Interviewer: What surface does this binder cover? The target is a Mab-21-like HhH/H2TH-like domain-containing protein from Dreissena polymorpha.

Target sequence: MEWRICFIYAELKLIENLNECQYKLYVLLKIINKEVLHPICSDLSSFIMKNVALWIVESHRQEIFRKQNLMHVVQIALKFIKNALVNNNLPYYMIHGRDLLIGRTTENERSGLISKLEELITEDGRIIYRLPKLREAVDTVPPDELEQTGKRRDKLERLELTRQYIHASYRASNLQRENIDIVCWNDKIYREARYEMHEMVWPQ

Starting minibinder, 81 residues: MTAEERRDLFELLVQAEITGDFDEPLRRLRRIRRRLRREDDDDDDDDAERRRRELDTVEKLIAANQSMAVKYAALDAILGL

Modelled complex:
């Protein structure tokens, strides 16, 4: 568990350094996983798709990651995932001796995933028309709304972390097991964060 | 809605915006909406007005969370965490 926390931060930094095409590859893999692969095997997580994206970026020349090649790069990634499932072997990018697939799939799930990936590879780009969340997002959300949404999410995250930090510090008190909620509501900073969060998410 | 339901819903709404996954609060809101619509057929004037205000709040929350689900999917498509 502790090593996962450390590498999550490093992985975020690696993702921040991706070019536009590489980032779109990562995003498309997450969406394909959520809409197509995860229903077959629920243990196939976004974390695995991040790992796949990092391997594809490392193992190919930077020049292939151009906008006109995006669907070709997606094909490369789908074949990589299929091969990993066939071999039941997907090294963790941050710790190469670690495998991300062993013990995560039943034989039926693995066969279903391989079959679905063969279908997606054969479709050669038509998957975009079957991904309603991506199509809707591309068609309907202006860039300035995306910026505003990001700032809103950042603010909510900071407020919630403030609540969690204060709650955890009172929980660390030896004799306040039952009174933590009461003590938090008596804490001015906790109350102000809670009220501001409510104002953001609850209509007037 | 009871005070407990309001509190639970608030926490679900906050969690949804942080995670970008709006499935749980939308399911809860739709369930509450179905319940309020059934009760709205009663003729008790005092309860009917309160239920109408609650139903309006629930409809606003459903619309807002449906809109945010699209925006957060687009944001997640652009930004990873």
């Amino acid at each position: 568990m502790e090593w996962r926390i450390c590498f999550i931060y490093a992985e975020l930094k690696l993702i921040e350094n991706l070019n536009e095409c590489q980032y779109k590859l990562y995003v498309l893999l997450k969406i394909i996983n959520k809409e197509v692969l995860h229903p077959i095997c629920s243990d196939l997580s976004s974390f695995i798709m991040k790992n796949v994206a990092l391997w594809i970026v490392e193992s190919h020349r930077q020049e292939i990651f151009r906008k006109q090649n995006l669907m070709h790069v997606v094909q490369i990634a789908l074949k990589f995932i299929k091969n990993a499932l066939v071999n039941n072997n997907l090294p963790y990018y941050m710790i190469h001796g670690r495998d991300l697939l062993i013990g995560r799939t039943t034989e039926n799930e693995r066969s279903g995933l391989i079959s679905k990936l063969e279908e997606l590879i054969t479709e050669d780009g038509r998957i975009i028309y079957r991904l309603p969340k991506l199509r809707e997002a591309v068609d309907t959300v202006p860039p300035d709304e995306l910026e505003q949404t990001g700032k809103r999410r950042d603010k909510l995250e900071r407020l919630e972390l403030t609540r969690q930090y204060i709650h955890a510090s009172y929980r660390a008190s030896n004799l306040q097991r039952e009174n933590i909620d009461i003590v938090c509501w008596n804490d001015k900073i906790y109350r102000e964060a809670r009220y501001e969060m409510h104002e953001m998410v609850w209509p007037q | 809605m009871t005070a407990e339901e309001r509190r639970d819903l608030f926490e679900l709404l906050v969690q949804a915006e942080i995670t970008g996954d709006f499935d749980e609060p939308l399911r809860r809101l739709r369930r509450i909406r179905r319940r309020l619509r059934r009760e709205d057929d009663d003729d008790d004037d005092d309860d009917a007005e309160r239920r109408r205000r609650e139903l309006d709040t629930v409809e606003k929350l459903i619309a807002a969370n449906q809109s945010m689900a699209v925006k957060y999917a687009a944001l997640d498509a652009i930004l990873g965490l």

Designer: A mostly helical surface. Binder helix 1 lies across the target's hydrophobic Met197, Val201 and Trp202 and a charged stretch from Arg152 to Arg163. Helix 3 runs from target Pro203 to Ala137 and Leu146. These structures and all the binding effects, however plausible, are computed rather than measured.

Interviewer: Binder Asp76, in helix 3, forms a salt bridge with target Arg153. How does predicted affinity change with aspartate 76 to asparagine?

Designer: Predicted affinity holds steady, so the starting design remains the incumbent, the best so far. Asparagine gives up the bridge and touches target Val27, suggesting that this charge pair is dispensable.

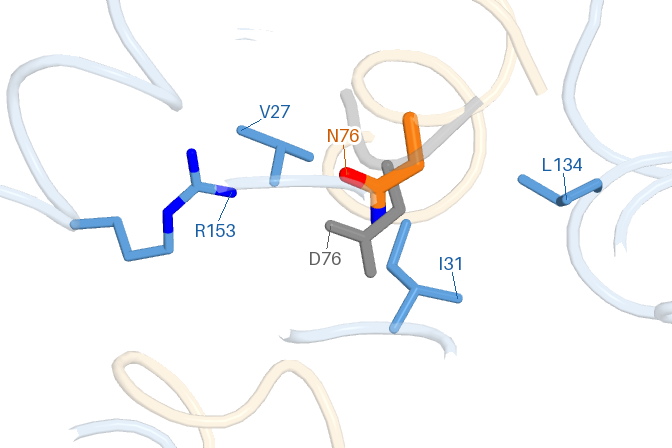
Aspartate 76 to asparagine, with the old side chain gray, the new one orange, and target residues, including Val27 and Arg153, blue. In every panel, a dashed line is a polar contact in that particular model; the text follows the consensus of the predictions, so the two can differ.

Interviewer: Binder Leu9, in helix 1, rests against target Trp202. Is leucine 9 to phenylalanine a gain, loss, or wash?

Designer: A predicted loss, so leucine stays. Phenylalanine still meets Trp202, but contacts shift elsewhere, including the loss of binder Thr57's with target Pro203. The rigid ring may fit less comfortably.

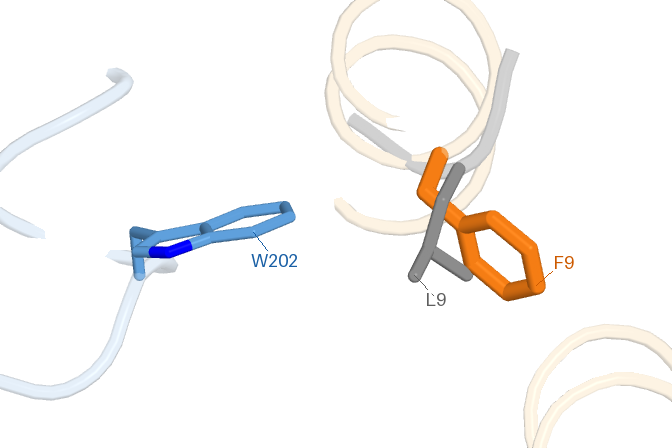
Leucine 9 to phenylalanine, beside target Trp202.

Interviewer: The binder's terminal Leu81 has no stable target contact. Does leucine 81 to isoleucine retain, exceed, or fall short of the incumbent's binding?

Designer: It retains the predicted binding and is not kept. Isoleucine finds no lasting partner either, which probably explains the tie.

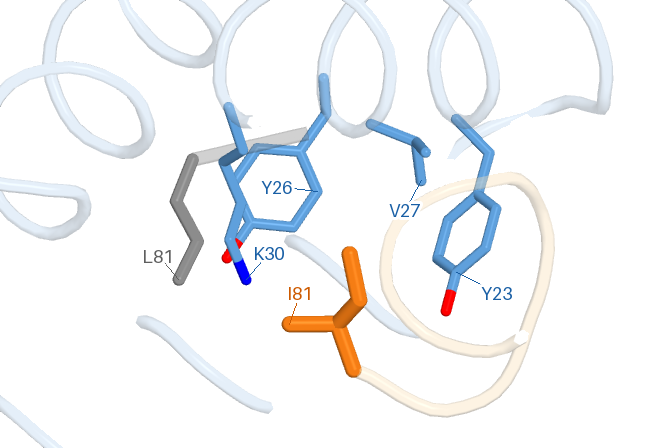
Leucine 81 to isoleucine, with target Tyr23, Tyr26, Val27 and Lys30.

Interviewer: In helix 1, binder Glu17 forms a salt bridge with target Arg152, makes a backbone hydrogen bond to Arg153 and touches Leu156. What does glutamate 17 to glutamine do?

Designer: Predicted affinity rises, and this variant becomes the incumbent. Glutamine hydrogen-bonds to target Arg152 and leans against Val201. A neutral amide may suit the edge of a hydrophobic patch, being cheaper to withdraw from water than a carboxylate.

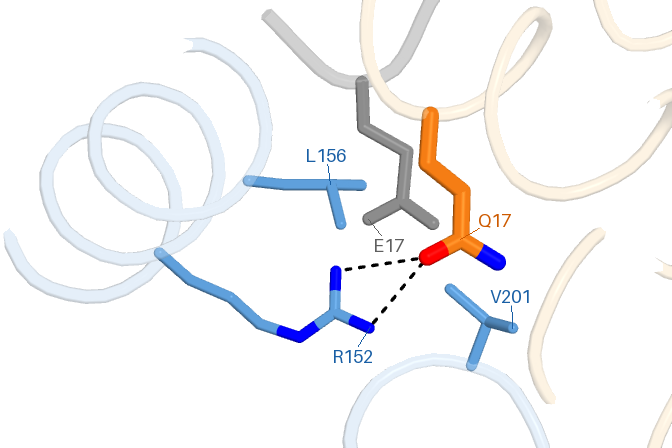
Glutamate 17 to glutamine, among target Arg152, Leu156 and Val201.

Interviewer: Binder Ala73, in helix 3, makes no consistent contact. Alanine 73 to isoleucine: gain, loss, or wash?

Designer: A predicted gain, carried forward alongside Gln17. Isoleucine reaches target Val27 and Leu134, the binder repositions, and its Leu75 meets target Leu146. The larger side chain probably buries hydrophobic surface that alanine cannot reach.

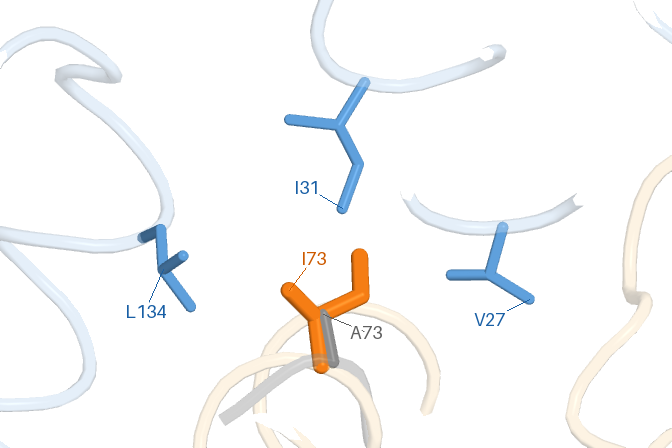
Alanine 73 to isoleucine, with target Val27, Ile31 and Leu134.

Interviewer: Binder Arg7, in helix 1, has no regular partner on the target. How does arginine 7 to asparagine compare with the incumbent?

Designer: It matches the predicted binding, so arginine stays. Asparagine adds a hydrogen bond to target Arg194, which may merely replace bonds to water.

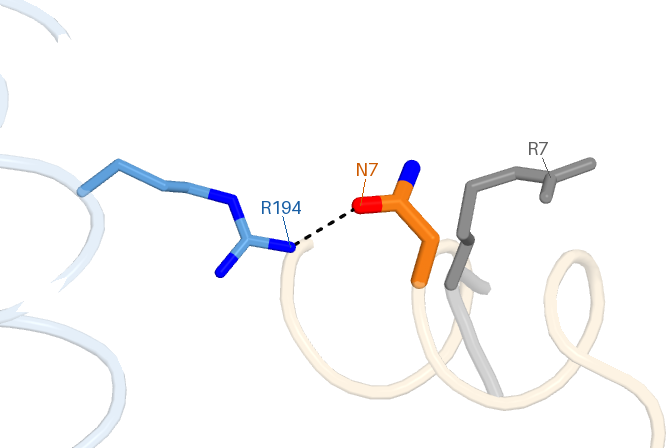
Arginine 7 to asparagine, near target Arg194.

Interviewer: Binder Pro25 sits in helix 2, off the interface. Describe the effect of proline 25 to valine.

Designer: Predicted affinity holds steady, and the incumbent stands. Valine also stays clear of the target, and new contacts along binder helix 3 bring no evident benefit.

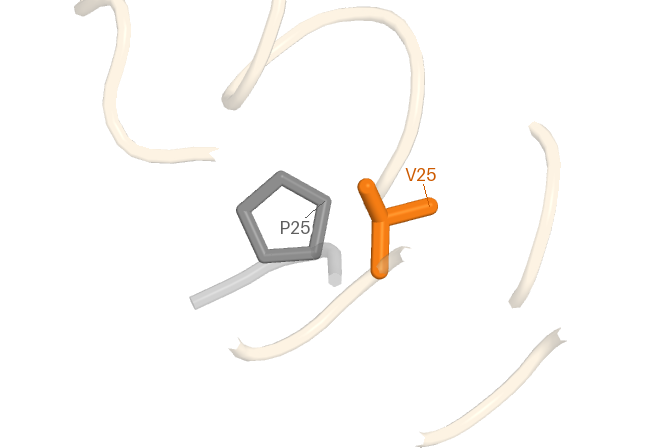
Proline 25 to valine, with no target residue close enough to draw.

Interviewer: Back to binder Leu9, against target Trp202. Is leucine 9 to methionine a gain, loss, or wash?

Designer: A predicted wash, and it is not adopted. Methionine keeps the Trp202 contact. Taken with phenylalanine, this suggests that the site accepts a flexible chain more readily than an aromatic ring.

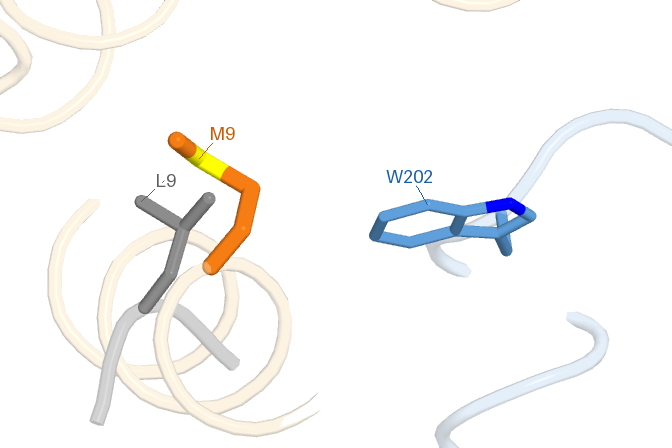
Leucine 9 to methionine, beside target Trp202.

Interviewer: Binder Glu11, in helix 1, forms a salt bridge with target Arg163 but lies near the like-charged Glu160. Does glutamate 11 to arginine retain, exceed, or fall short of the incumbent's binding?

Designer: It is predicted to fall short and is dropped. Arginine makes no stable contact, even with Glu160. Reversing the charge removes the bridge and may add repulsion from Arg163.

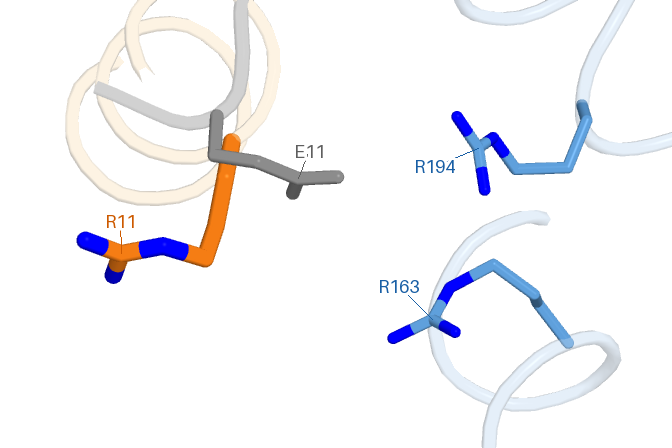
Glutamate 11 to arginine, with target Arg163 and Arg194.

Interviewer: In the incumbent, binder Asp76 now rests against target Lys24. What follows from aspartate 76 to tyrosine?

Designer: Predicted affinity is about level, so aspartate stays. Tyrosine spreads over target Tyr23, Lys24 and Val27, while binder Thr19 loses its backbone hydrogen bond to target Arg153. The changes may offset each other.

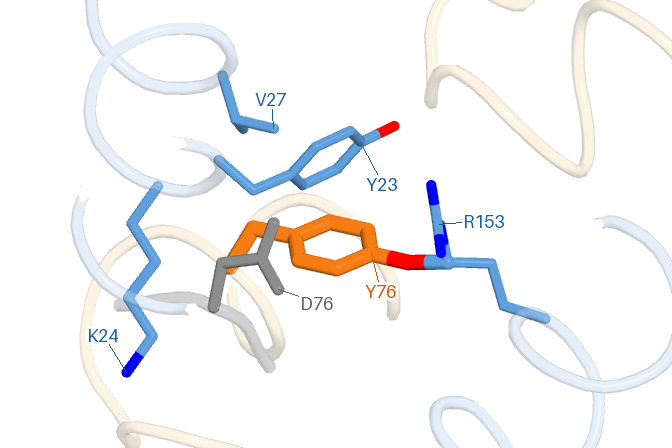
Aspartate 76 to tyrosine, with target Tyr23, Lys24, Val27 and Arg153.

Interviewer: Take that helix 1 threonine, with its backbone bond to target Arg153. Threonine 19 to tyrosine: gain, loss, or wash?

Designer: A wash in the predictions, leaving the incumbent in place. Tyrosine only grazes Arg153, so that hydrogen bond seems dispensable on its own.

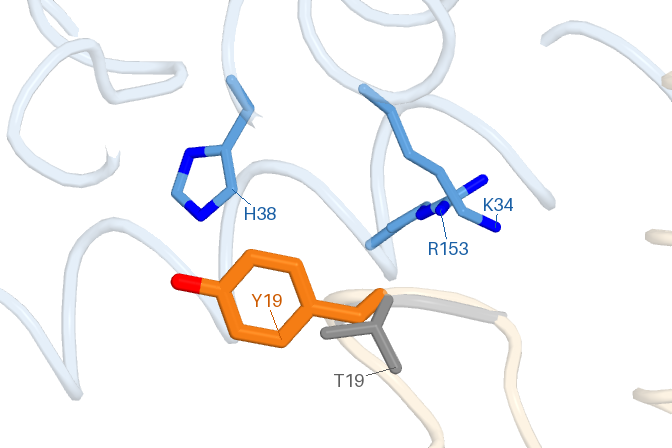
Threonine 19 to tyrosine, with target Lys34, His38 and Arg153.

Interviewer: Binder Leu75, in helix 3, contacts target Leu146. Where does leucine 75 to proline stand against the incumbent?

Designer: Its predicted binding falls short, so leucine stays. Proline touches target Ala137 and Leu146, but the binder shifts, and its Ile18 and Thr19 both lose their backbone bonds to target Arg153. Lacking an amide hydrogen, proline probably distorts the helix.

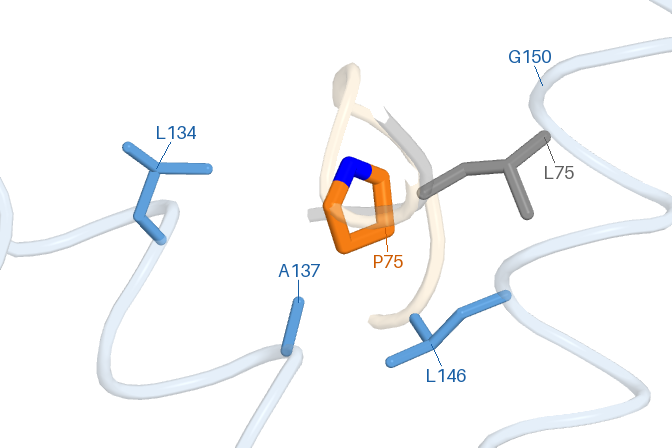
Leucine 75 to proline, with target Leu134, Ala137, Leu146 and Gly150.

Interviewer: Besides its backbone bond, binder Ile18 in helix 1 lies against target Leu156, Glu157 and Glu160. Describe the change with isoleucine 18 to valine.

Designer: Predicted affinity falls, and the substitution is discarded. Valine keeps the other contacts but no longer reaches Glu160. The extra carbon of isoleucine likely fills useful space against the target helix.

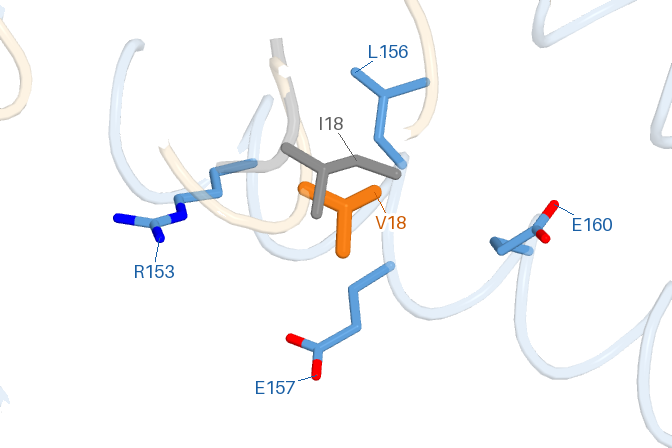
Isoleucine 18 to valine, with target Arg153, Leu156, Glu157 and Glu160.

Interviewer: Return to binder Glu11, paired with target Arg163. Is glutamate 11 to aspartate a gain, loss, or wash?

Designer: A predicted loss, so glutamate stays. Aspartate has the same charge but holds no steady contact, presumably because it is too short. With the arginine variant, this suggests that both charge and reach matter.

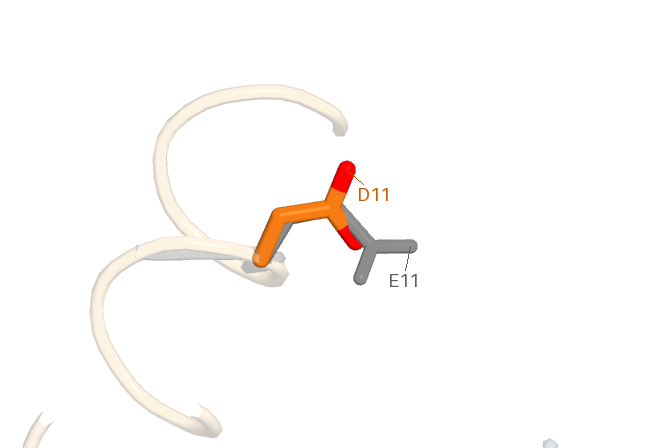
Glutamate 11 to aspartate, with no target residue near enough to show.

Interviewer: Binder Gln17 hydrogen-bonds to target Arg152 and touches Val201. Does glutamine 17 to methionine retain, exceed, or fall short of the incumbent's binding?

Designer: It falls short in the predictions and is not kept. Methionine lies against target Arg152, Leu156 and Val201 without the hydrogen bond, and binder Thr19 loses its bond to target Arg153. Extra packing apparently cannot replace the amide's polar contact.

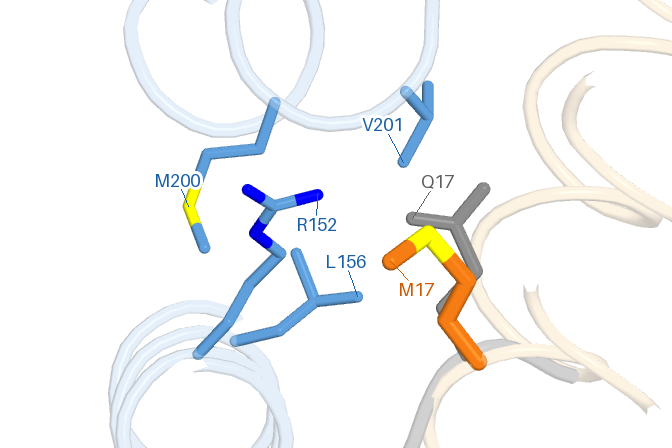
Glutamine 17 to methionine, with target Arg152, Leu156, Met200 and Val201.

Interviewer: Which design is best overall?

Designer: The one carrying glutamate 17 to glutamine and alanine 73 to isoleucine. It is predicted to bind better than the start, with a confidently modelled interface.

Its sequence: MTAEERRDLFELLVQAQITGDFDEPLRRLRRIRRRLRREDDDDDDDDAERRRRELDTVEKLIAANQSMAVKYIALDAILGL

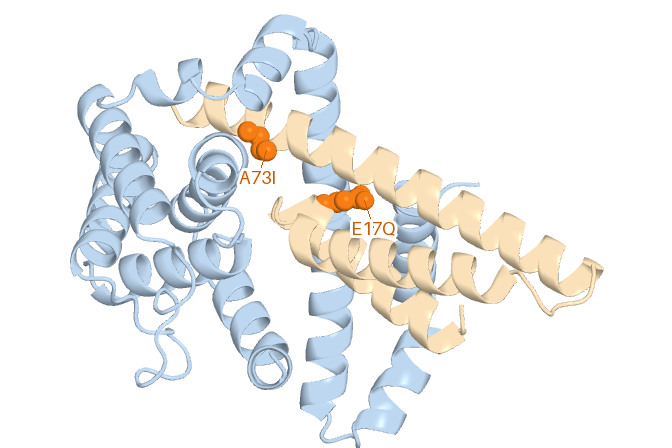
The whole final complex, with the target pale blue, the binder pale orange, and binder Gln17 and Ile73 as orange spheres.

Interviewer: So what does this target want from a binder?

Designer: The predictions favor hydrophobic coverage from two helices, with well-placed polar groups. On helix 1, binder Leu9, Phe10, Leu13 and Val14 cover the patch around target Val201 and Trp202. Of these, only position 9 is varied, and it accepts leucine or methionine. Position 11 favors glutamate, long enough to reach target Arg163. Position 17 favors a neutral amide bonding to target Arg152, and position 18 the full bulk of isoleucine.

On helix 3, the predictions favor isoleucine over alanine at 73, against target Val27 and Leu134, and a helix-compatible leucine at 75. Binder positions 7, 19, 25, 76 and 81 tolerate the substitutions tried without benefiting, even where contacts are added. The predictions argue against phenylalanine at 9, a reversed charge at 11, shorter side chains at 11 or 18, methionine at 17 and proline at 75.